Design review of a nanobody against a transcriptional antiterminator

A helical tyrosine, its ring flanked by a threonine and a histidine, marks this site on a transcriptional antiterminator from Oscillospiraceae. Nearby helices and a loop complete the surface. All structures and binding effects here are model predictions, and experiments might show otherwise.

The target sequence, possibly one domain of the protein: MYGMDIRNRLDLLKKSGTISQESYDDVLKVAAYFREKNGITLTEENASAFVTHLAMALERVRKGEKVVPLDRGVYEAATREPTFAQASSCCRDIRRILPQIPEAESEYICTHVGVLLARIKEGGKQ

The starting nanobody: QVQLQESGGGLVQAGGSLRLSCAASGSTSDILQMGWYRQAPGKQREFVAISFVTKYFYAGSVKGRFTISRDNAKNTVYLQMNSLEPEDTAVYYCNVVQGGREYWGQGTQVTVSA

This is the structural model for those sequences.
Amino acid sequence: MYGMDIRNRLDLLKKSGTISQESYDDVLKVAAYFREKNGITLTEENASAFVTHLAMALERVRKGEKVVPLDRGVYEAATREPTFAQASSCCRDIRRILPQIPEAESEYICTHVGVLLARIKEGGKQ
Amino acid sequence: QVQLQESGGGLVQAGGSLRLSCAASGSTSDILQMGWYRQAPGKQREFVAISFVTKYFYAGSVKGRFTISRDNAKNTVYLQMNSLEPEDTAVYYCNVVQGGREYWGQGTQVTVSA
């Protein structure tokens, strides 16, 4: 039974000292959100990049570290992706779960959710 | 620290092609995005193309003509520029975002003559 693939990744990040237990636990809250509200189980195959990004973003927030704001032209290009509306909805929900996430981090996270959703749709076409 | 080295610029006639490359070295873990910007004389630096995970985003003015690609093993990003127009004349900069830090190459001149 391998229903904990993202836990293996999070365990490695925590064991290496890359993330705190707080960030570890917060990613699990987001994983539970995707499972419970969106019917999406996050796995190593579909979400390793998203999980890693989210963990690192939360650790930056915990340390009081900033992120370079996403370029407005890049953000505008992202808004034209087919998954943008759903990704935006997910990101609003993620910020309700984790209100400490600043807008600059949320824009990167939303782009990653858009990529995640696109990968799931591609996998479903098979 | 991340160090960036661009190459591949030059002079080309309209309709021609160029390929830029940018190699990243140093502490290259946790790169959020990697790609290309450009700045024409008297204009603001503008986004051209970026690699974001497995997804590529393009400025509207270059979509369909330019193709970004990435070799993760070499931490290198490429920009294939086809159907070049005089309006593409600019200094092209490699850009890497790594958390709260942003890195820029020294720039490579691309000149497209009519």

Numbering is sequential along each chain and follows no antibody scheme. At the start, binder L32 in CDR1 and F52 in CDR2 lie against that tyrosine, target Y108. Binder D30 and K55 form salt bridges with target R60 and E81, respectively, while CDR3 runs along the target loop at K66 and V68. Each variant is made from the running best and compared with it, and all substitutions are in the binder.

V53T with T54I ranks better than the starting design. Binder residue 53 moves from target A49 to H112, whose polar ring may suit a threonine. Binder T54 only grazes target V115, whereas isoleucine rests against both V115 and R119. Either substitution could account for the gain, and both are carried forward.

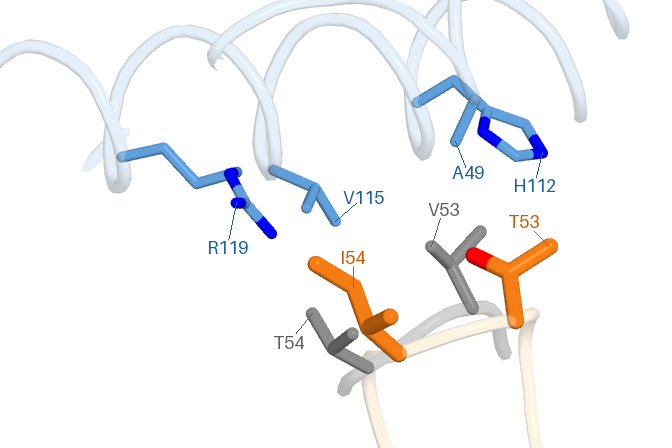
V53T and T54I, with old side chains in gray, new ones in orange, and target A49, H112, V115 and R119 in blue. These views use one predicted model apiece and draw its polar contacts as dashes; some don't hold up in repeat predictions, and the text doesn't count them.

F57S increases predicted affinity. The phenylalanine spreads over target V74, A77, A78, E81 and T111, while serine sits against G73 and V74. Binder framework residues Y37 and F47 lose contacts, but binder Q33 now lies on target L70 and hydrogen-bonds to the backbone of P69 and D71. Removing the ring appears to let the nanobody settle closer to this loop. S57 is kept.

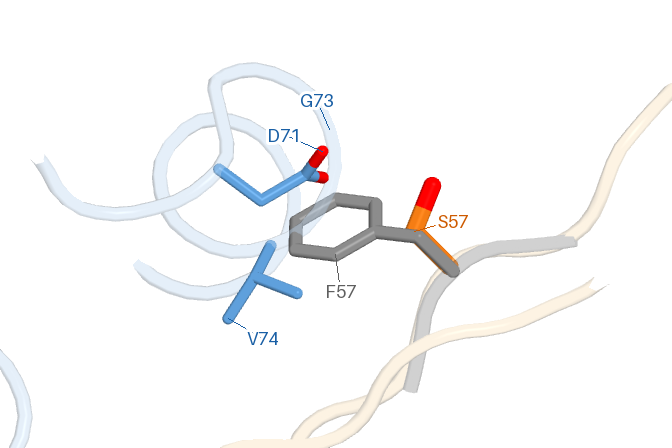
F57S near target D71, G73 and V74, with the old binder laid onto the new pose.

T53D ranks far worse. The threonine lies against target H112, but with aspartate the nanobody cannot be placed reliably. A carboxylate may be costly to shield from water here, although no dependable structure confirms this.

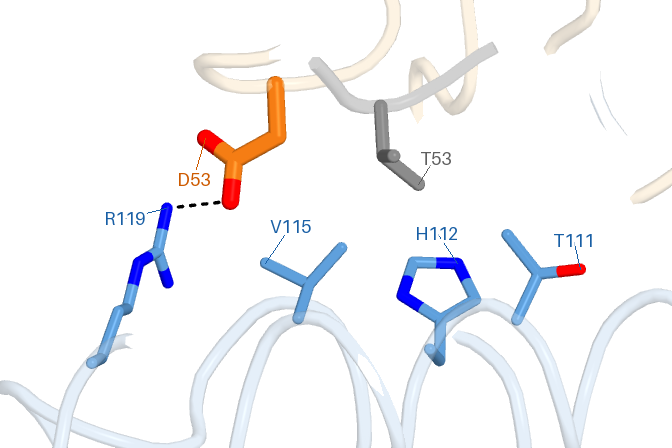
T53D beside target T111, H112, V115 and R119.

F52Y with S57L is strongly disfavored by the calculation. Binder F52 nestles among target H53, L70, Y108, T111 and H112, of which tyrosine retains only T111. Leucine moves binder position 57 from target G73 and V74 to A78 and E81. Framework contacts return and binder Q33 loses its bonds to the loop backbone, suggesting that added bulk at either position undoes the seating gained with serine.

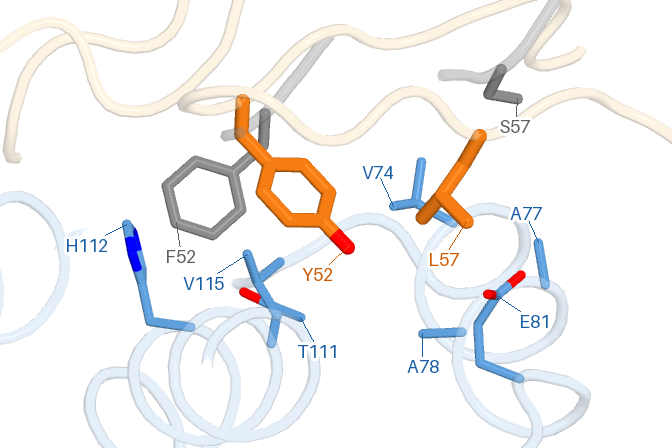
F52Y and S57L among target V74, A78, E81, T111 and H112.

With Q33M, predicted affinity decreases sharply. The glutamine touches target L70 and Y108 and hydrogen-bonds to Y108 and the backbone of P69 and D71. Methionine yields no well-defined complex. It is similar in size but has no amide, so the hydrogen bonding is probably what matters.

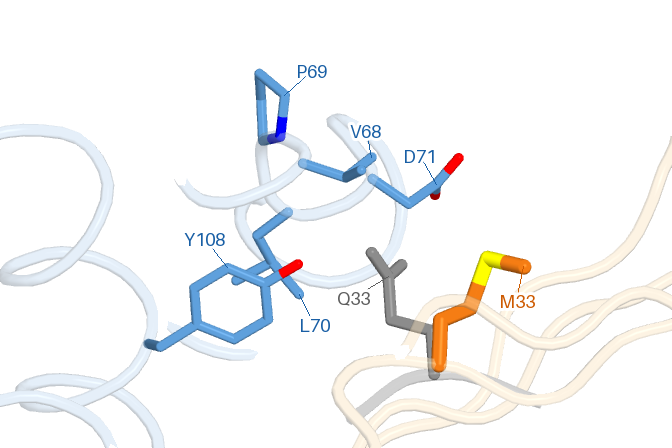
Q33M laid onto the earlier design's pose, with target P69, L70, D71 and Y108.

V97P ranks far worse than the running best. Both side chains touch target V68, but the backbone hydrogen bond from binder G99 to V68 disappears, and binder D30 comes near the like charge of target E65. Proline's constrained backbone may distort CDR3 even while the local contact survives.

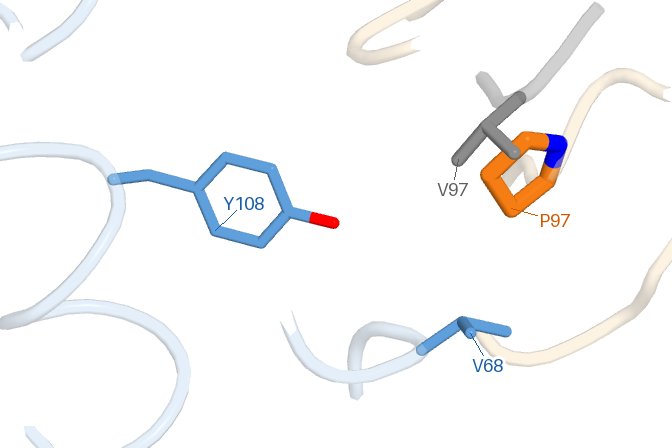
V97P with target V68 and Y108.

D30Q is heavily disfavored by the calculation. Aspartate rests on target M56 and pairs with R60, whereas the glutamine variant has no reliable binding position. A neutral amide cannot replace a salt bridge, which is the likely cause.

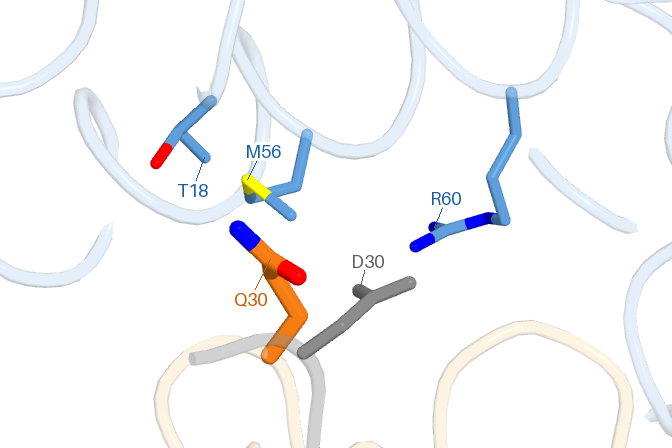
D30Q laid onto the earlier design's pose, near target T18, M56 and R60.

I50V with Y56R brings a large decrease in predicted affinity. Binder residue 50 trades target D71 for V74. Binder Y56 only brushes target V74 and A77, and arginine finds no lasting partner. Farther away, binder G100 loses its backbone hydrogen bond to target K66. The modest local changes do not explain so large a loss, and neither substitution can be singled out.

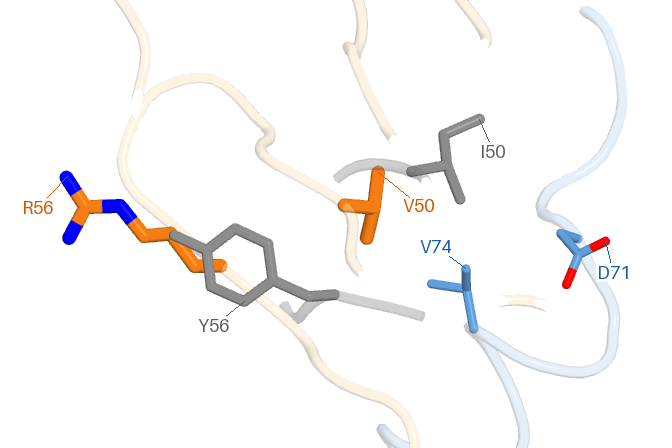
I50V and Y56R with target D71 and V74.

F52L ranks worse. Of the target residues around the phenylalanine (H53, L70, Y108, T111 and H112), leucine reaches only L70. Binder Q33 again lets go of the loop as framework residues Y37 and F47 regain contact. Leucine is hydrophobic too, but seems to lack the broad, flat face needed to span this pocket.

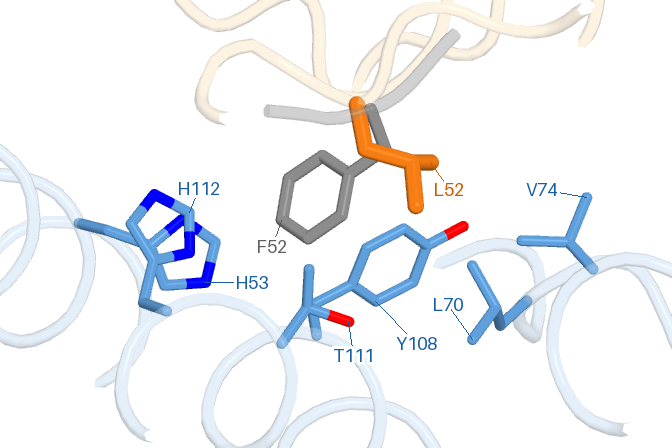
F52L among target H53, L70, Y108, T111 and H112.

For S57G, predicted affinity decreases greatly. Serine fits against target G73 and V74, while glycine leaves the binding arrangement uncertain. Smaller is therefore not always better here. Glycine may give up useful contact or make the binder backbone too flexible.

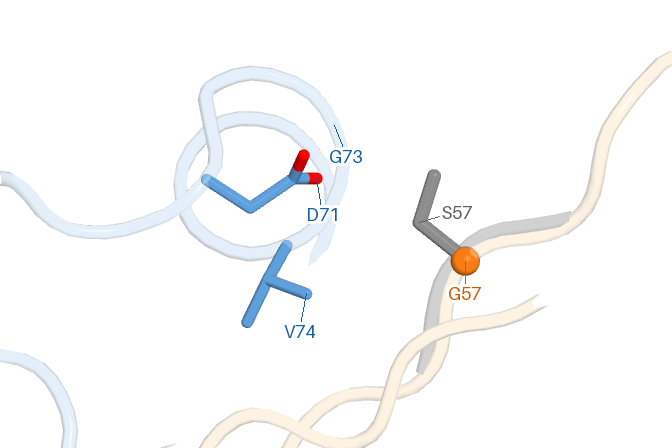
S57G laid onto the earlier design's pose, beside target D71, G73 and V74.

G99K ranks far worse. The glycine makes a backbone-to-backbone hydrogen bond with target V68, and no trustworthy complex emerges with lysine. Such a close approach may leave little room for a long, charged side chain.

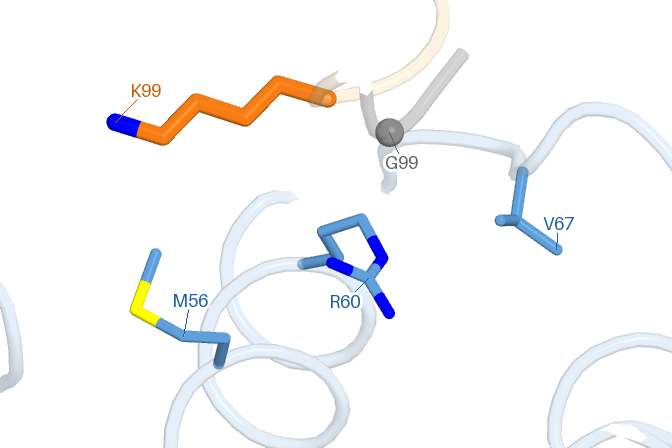
G99K laid onto the earlier design's pose, with target M56, R60 and V67.

F52K is strongly disfavored by the calculation. The aromatic ring occupies the pocket between target L70 and the Y108 helix, but the lysine variant cannot be positioned with confidence. A flexible chain probably fills that space poorly, and partly burying its charge would add a further cost.

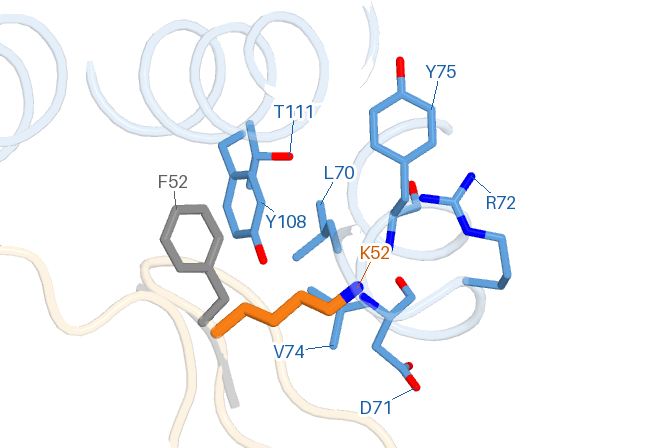
F52K laid onto the earlier design's pose, near target L70, V74, Y108 and T111.

Together, Q33A and T53D rank far worse. Alanine keeps none of the glutamine's contacts with the target loop or Y108, and the nanobody adopts a different orientation. There, binder residue 53 leaves target H112 to touch V115 and form a salt bridge with R119. The new charge pair is evidently not enough to rescue the variant.

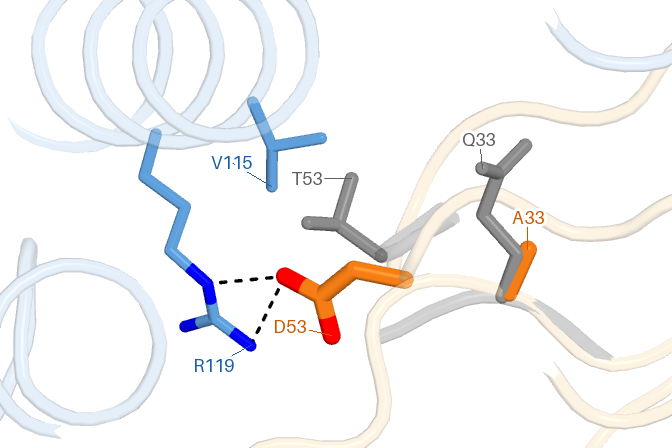
Q33A and T53D with target V115 and R119, the old binder laid onto the new pose.

I54N is favored by the calculation and joins the running best. Isoleucine lies against target V115, which asparagine only skims, but neighboring binder K55 gains contact with target A77 and A78. Asparagine often suits turns and may help CDR2 present that lysine. The result also suggests that hydrophobic contact at binder position 54 is dispensable.

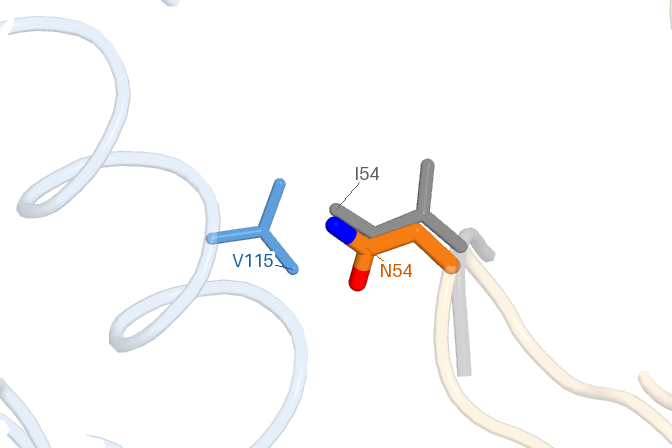
I54N beside target V115.

K55S with G99S sharply decreases predicted affinity. In the running best, binder K55 lies along target A77 and A78 and pairs with E81, while binder G99 bonds to the backbone of target V68. The variant has no dependable placement, and this pair alone cannot show which substitution is responsible.

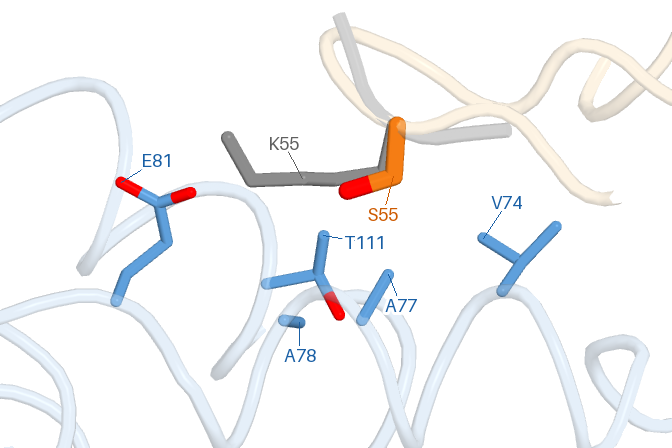
K55S laid onto the earlier design's pose, near target A77, A78 and E81.

Q33W with T53N ranks far worse. The glutamine's hydrogen bonds and the threonine's fit against target H112 and V115 give way to an unresolved complex. Tryptophan is bulky and cannot mimic an amide, which would agree with the methionine result, though the asparagine may also contribute.

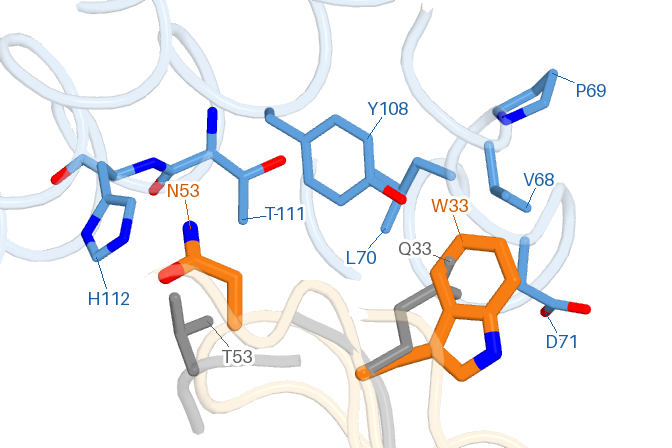
Q33W and T53N laid onto the earlier design's pose, with target P69, D71, Y108 and H112.

K55S on its own is strongly disfavored by the calculation. Serine has neither the length to lie along target A77 and A78 nor the charge to pair with E81, and no clear binding mode is found. This substitution suffices for a large loss, so the separate effect of G99S remains unknown.

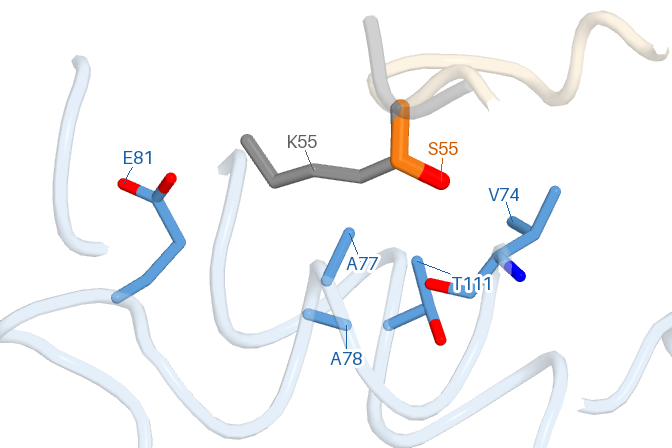
K55S laid onto the earlier design's pose, with target V74, A77, A78, E81 and T111.

With L32E and T53N, predicted affinity decreases steeply. Binder residue 32 leaves target Y108 to hydrogen-bond with H53 and H112, while binder N53 bonds to target H112 and stays against V115. The nanobody shifts: its D30 abandons target M56 and R60 for R9 and S48, close to the like charge of E44, and its Q33 loses the bond to target P69. The new polar contacts appear not to repay those displaced.

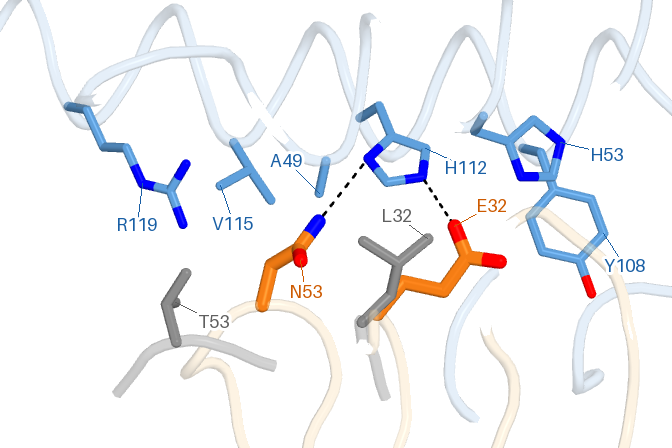
L32E and T53N with target H53, Y108, H112 and V115, the old binder laid onto the new pose.

L32W with S57R ranks far worse. Where leucine touches target Y108, tryptophan also reaches L70, T111 and H112. Arginine keeps the serine's contact with target G73, loses V74 and forms a salt bridge with D71. Meanwhile binder F52 loses target H112, and binder Q33 loses target L70 and its bond to P69. Either larger side chain may be gaining contacts at the expense of better-placed neighbors.

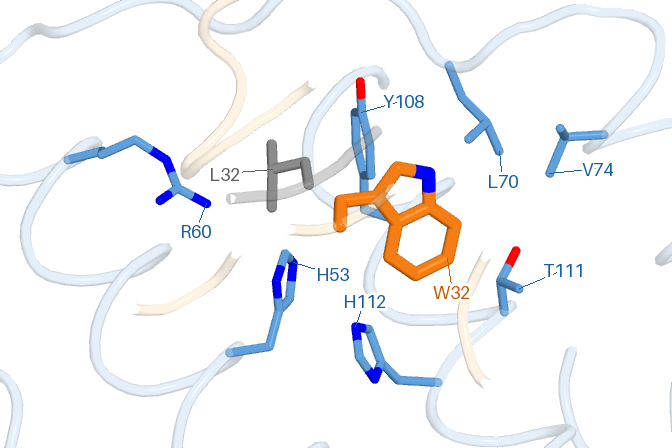
L32W among target L70, Y108, T111 and H112.

The best design overall carries V53T, T54N (by way of isoleucine) and F57S. It ranks far better than the start, and its interface is predicted with confidence.

Its sequence: QVQLQESGGGLVQAGGSLRLSCAASGSTSDILQMGWYRQAPGKQREFVAISFTNKYSYAGSVKGRFTISRDNAKNTVYLQMNSLEPEDTAVYYCNVVQGGREYWGQGTQVTVSA

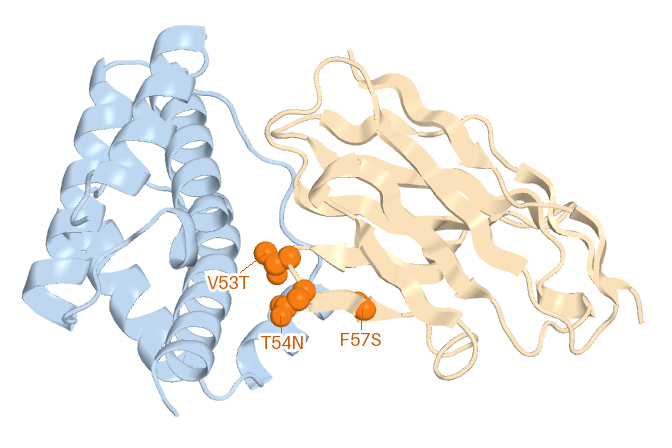
The whole final complex, with the target in pale blue, the binder in pale orange and side chains that differ from the start as orange spheres.

The predictions favor a binder that covers the target's Y108 patch while hydrogen-bonding to the adjacent loop. At the center, binder position 52 does best with phenylalanine, supported by a leucine at 32, and position 33 with a glutamine whose amide can reach the backbone of target P69 and D71. Complementary charges flank this core: binder D30 for target R60, and the long binder K55 for target E81. In CDR3, binder G99 and G100 pair with the backbone of target V68 and K66, while binder V97 and E102 rest on target V68.

Around these anchors, the calculation favors modest polar side chains in CDR2: threonine at 53, asparagine at 54 and serine at 57, where both phenylalanine and glycine rank worse. It argues against removing either flanking charge or the amide at binder position 33, introducing charge at 52, 53 or 99, and placing proline at 97. Added bulk and new salt bridges bring no predicted benefit in variants where binder Q33 loses part or all of its hold on the target loop.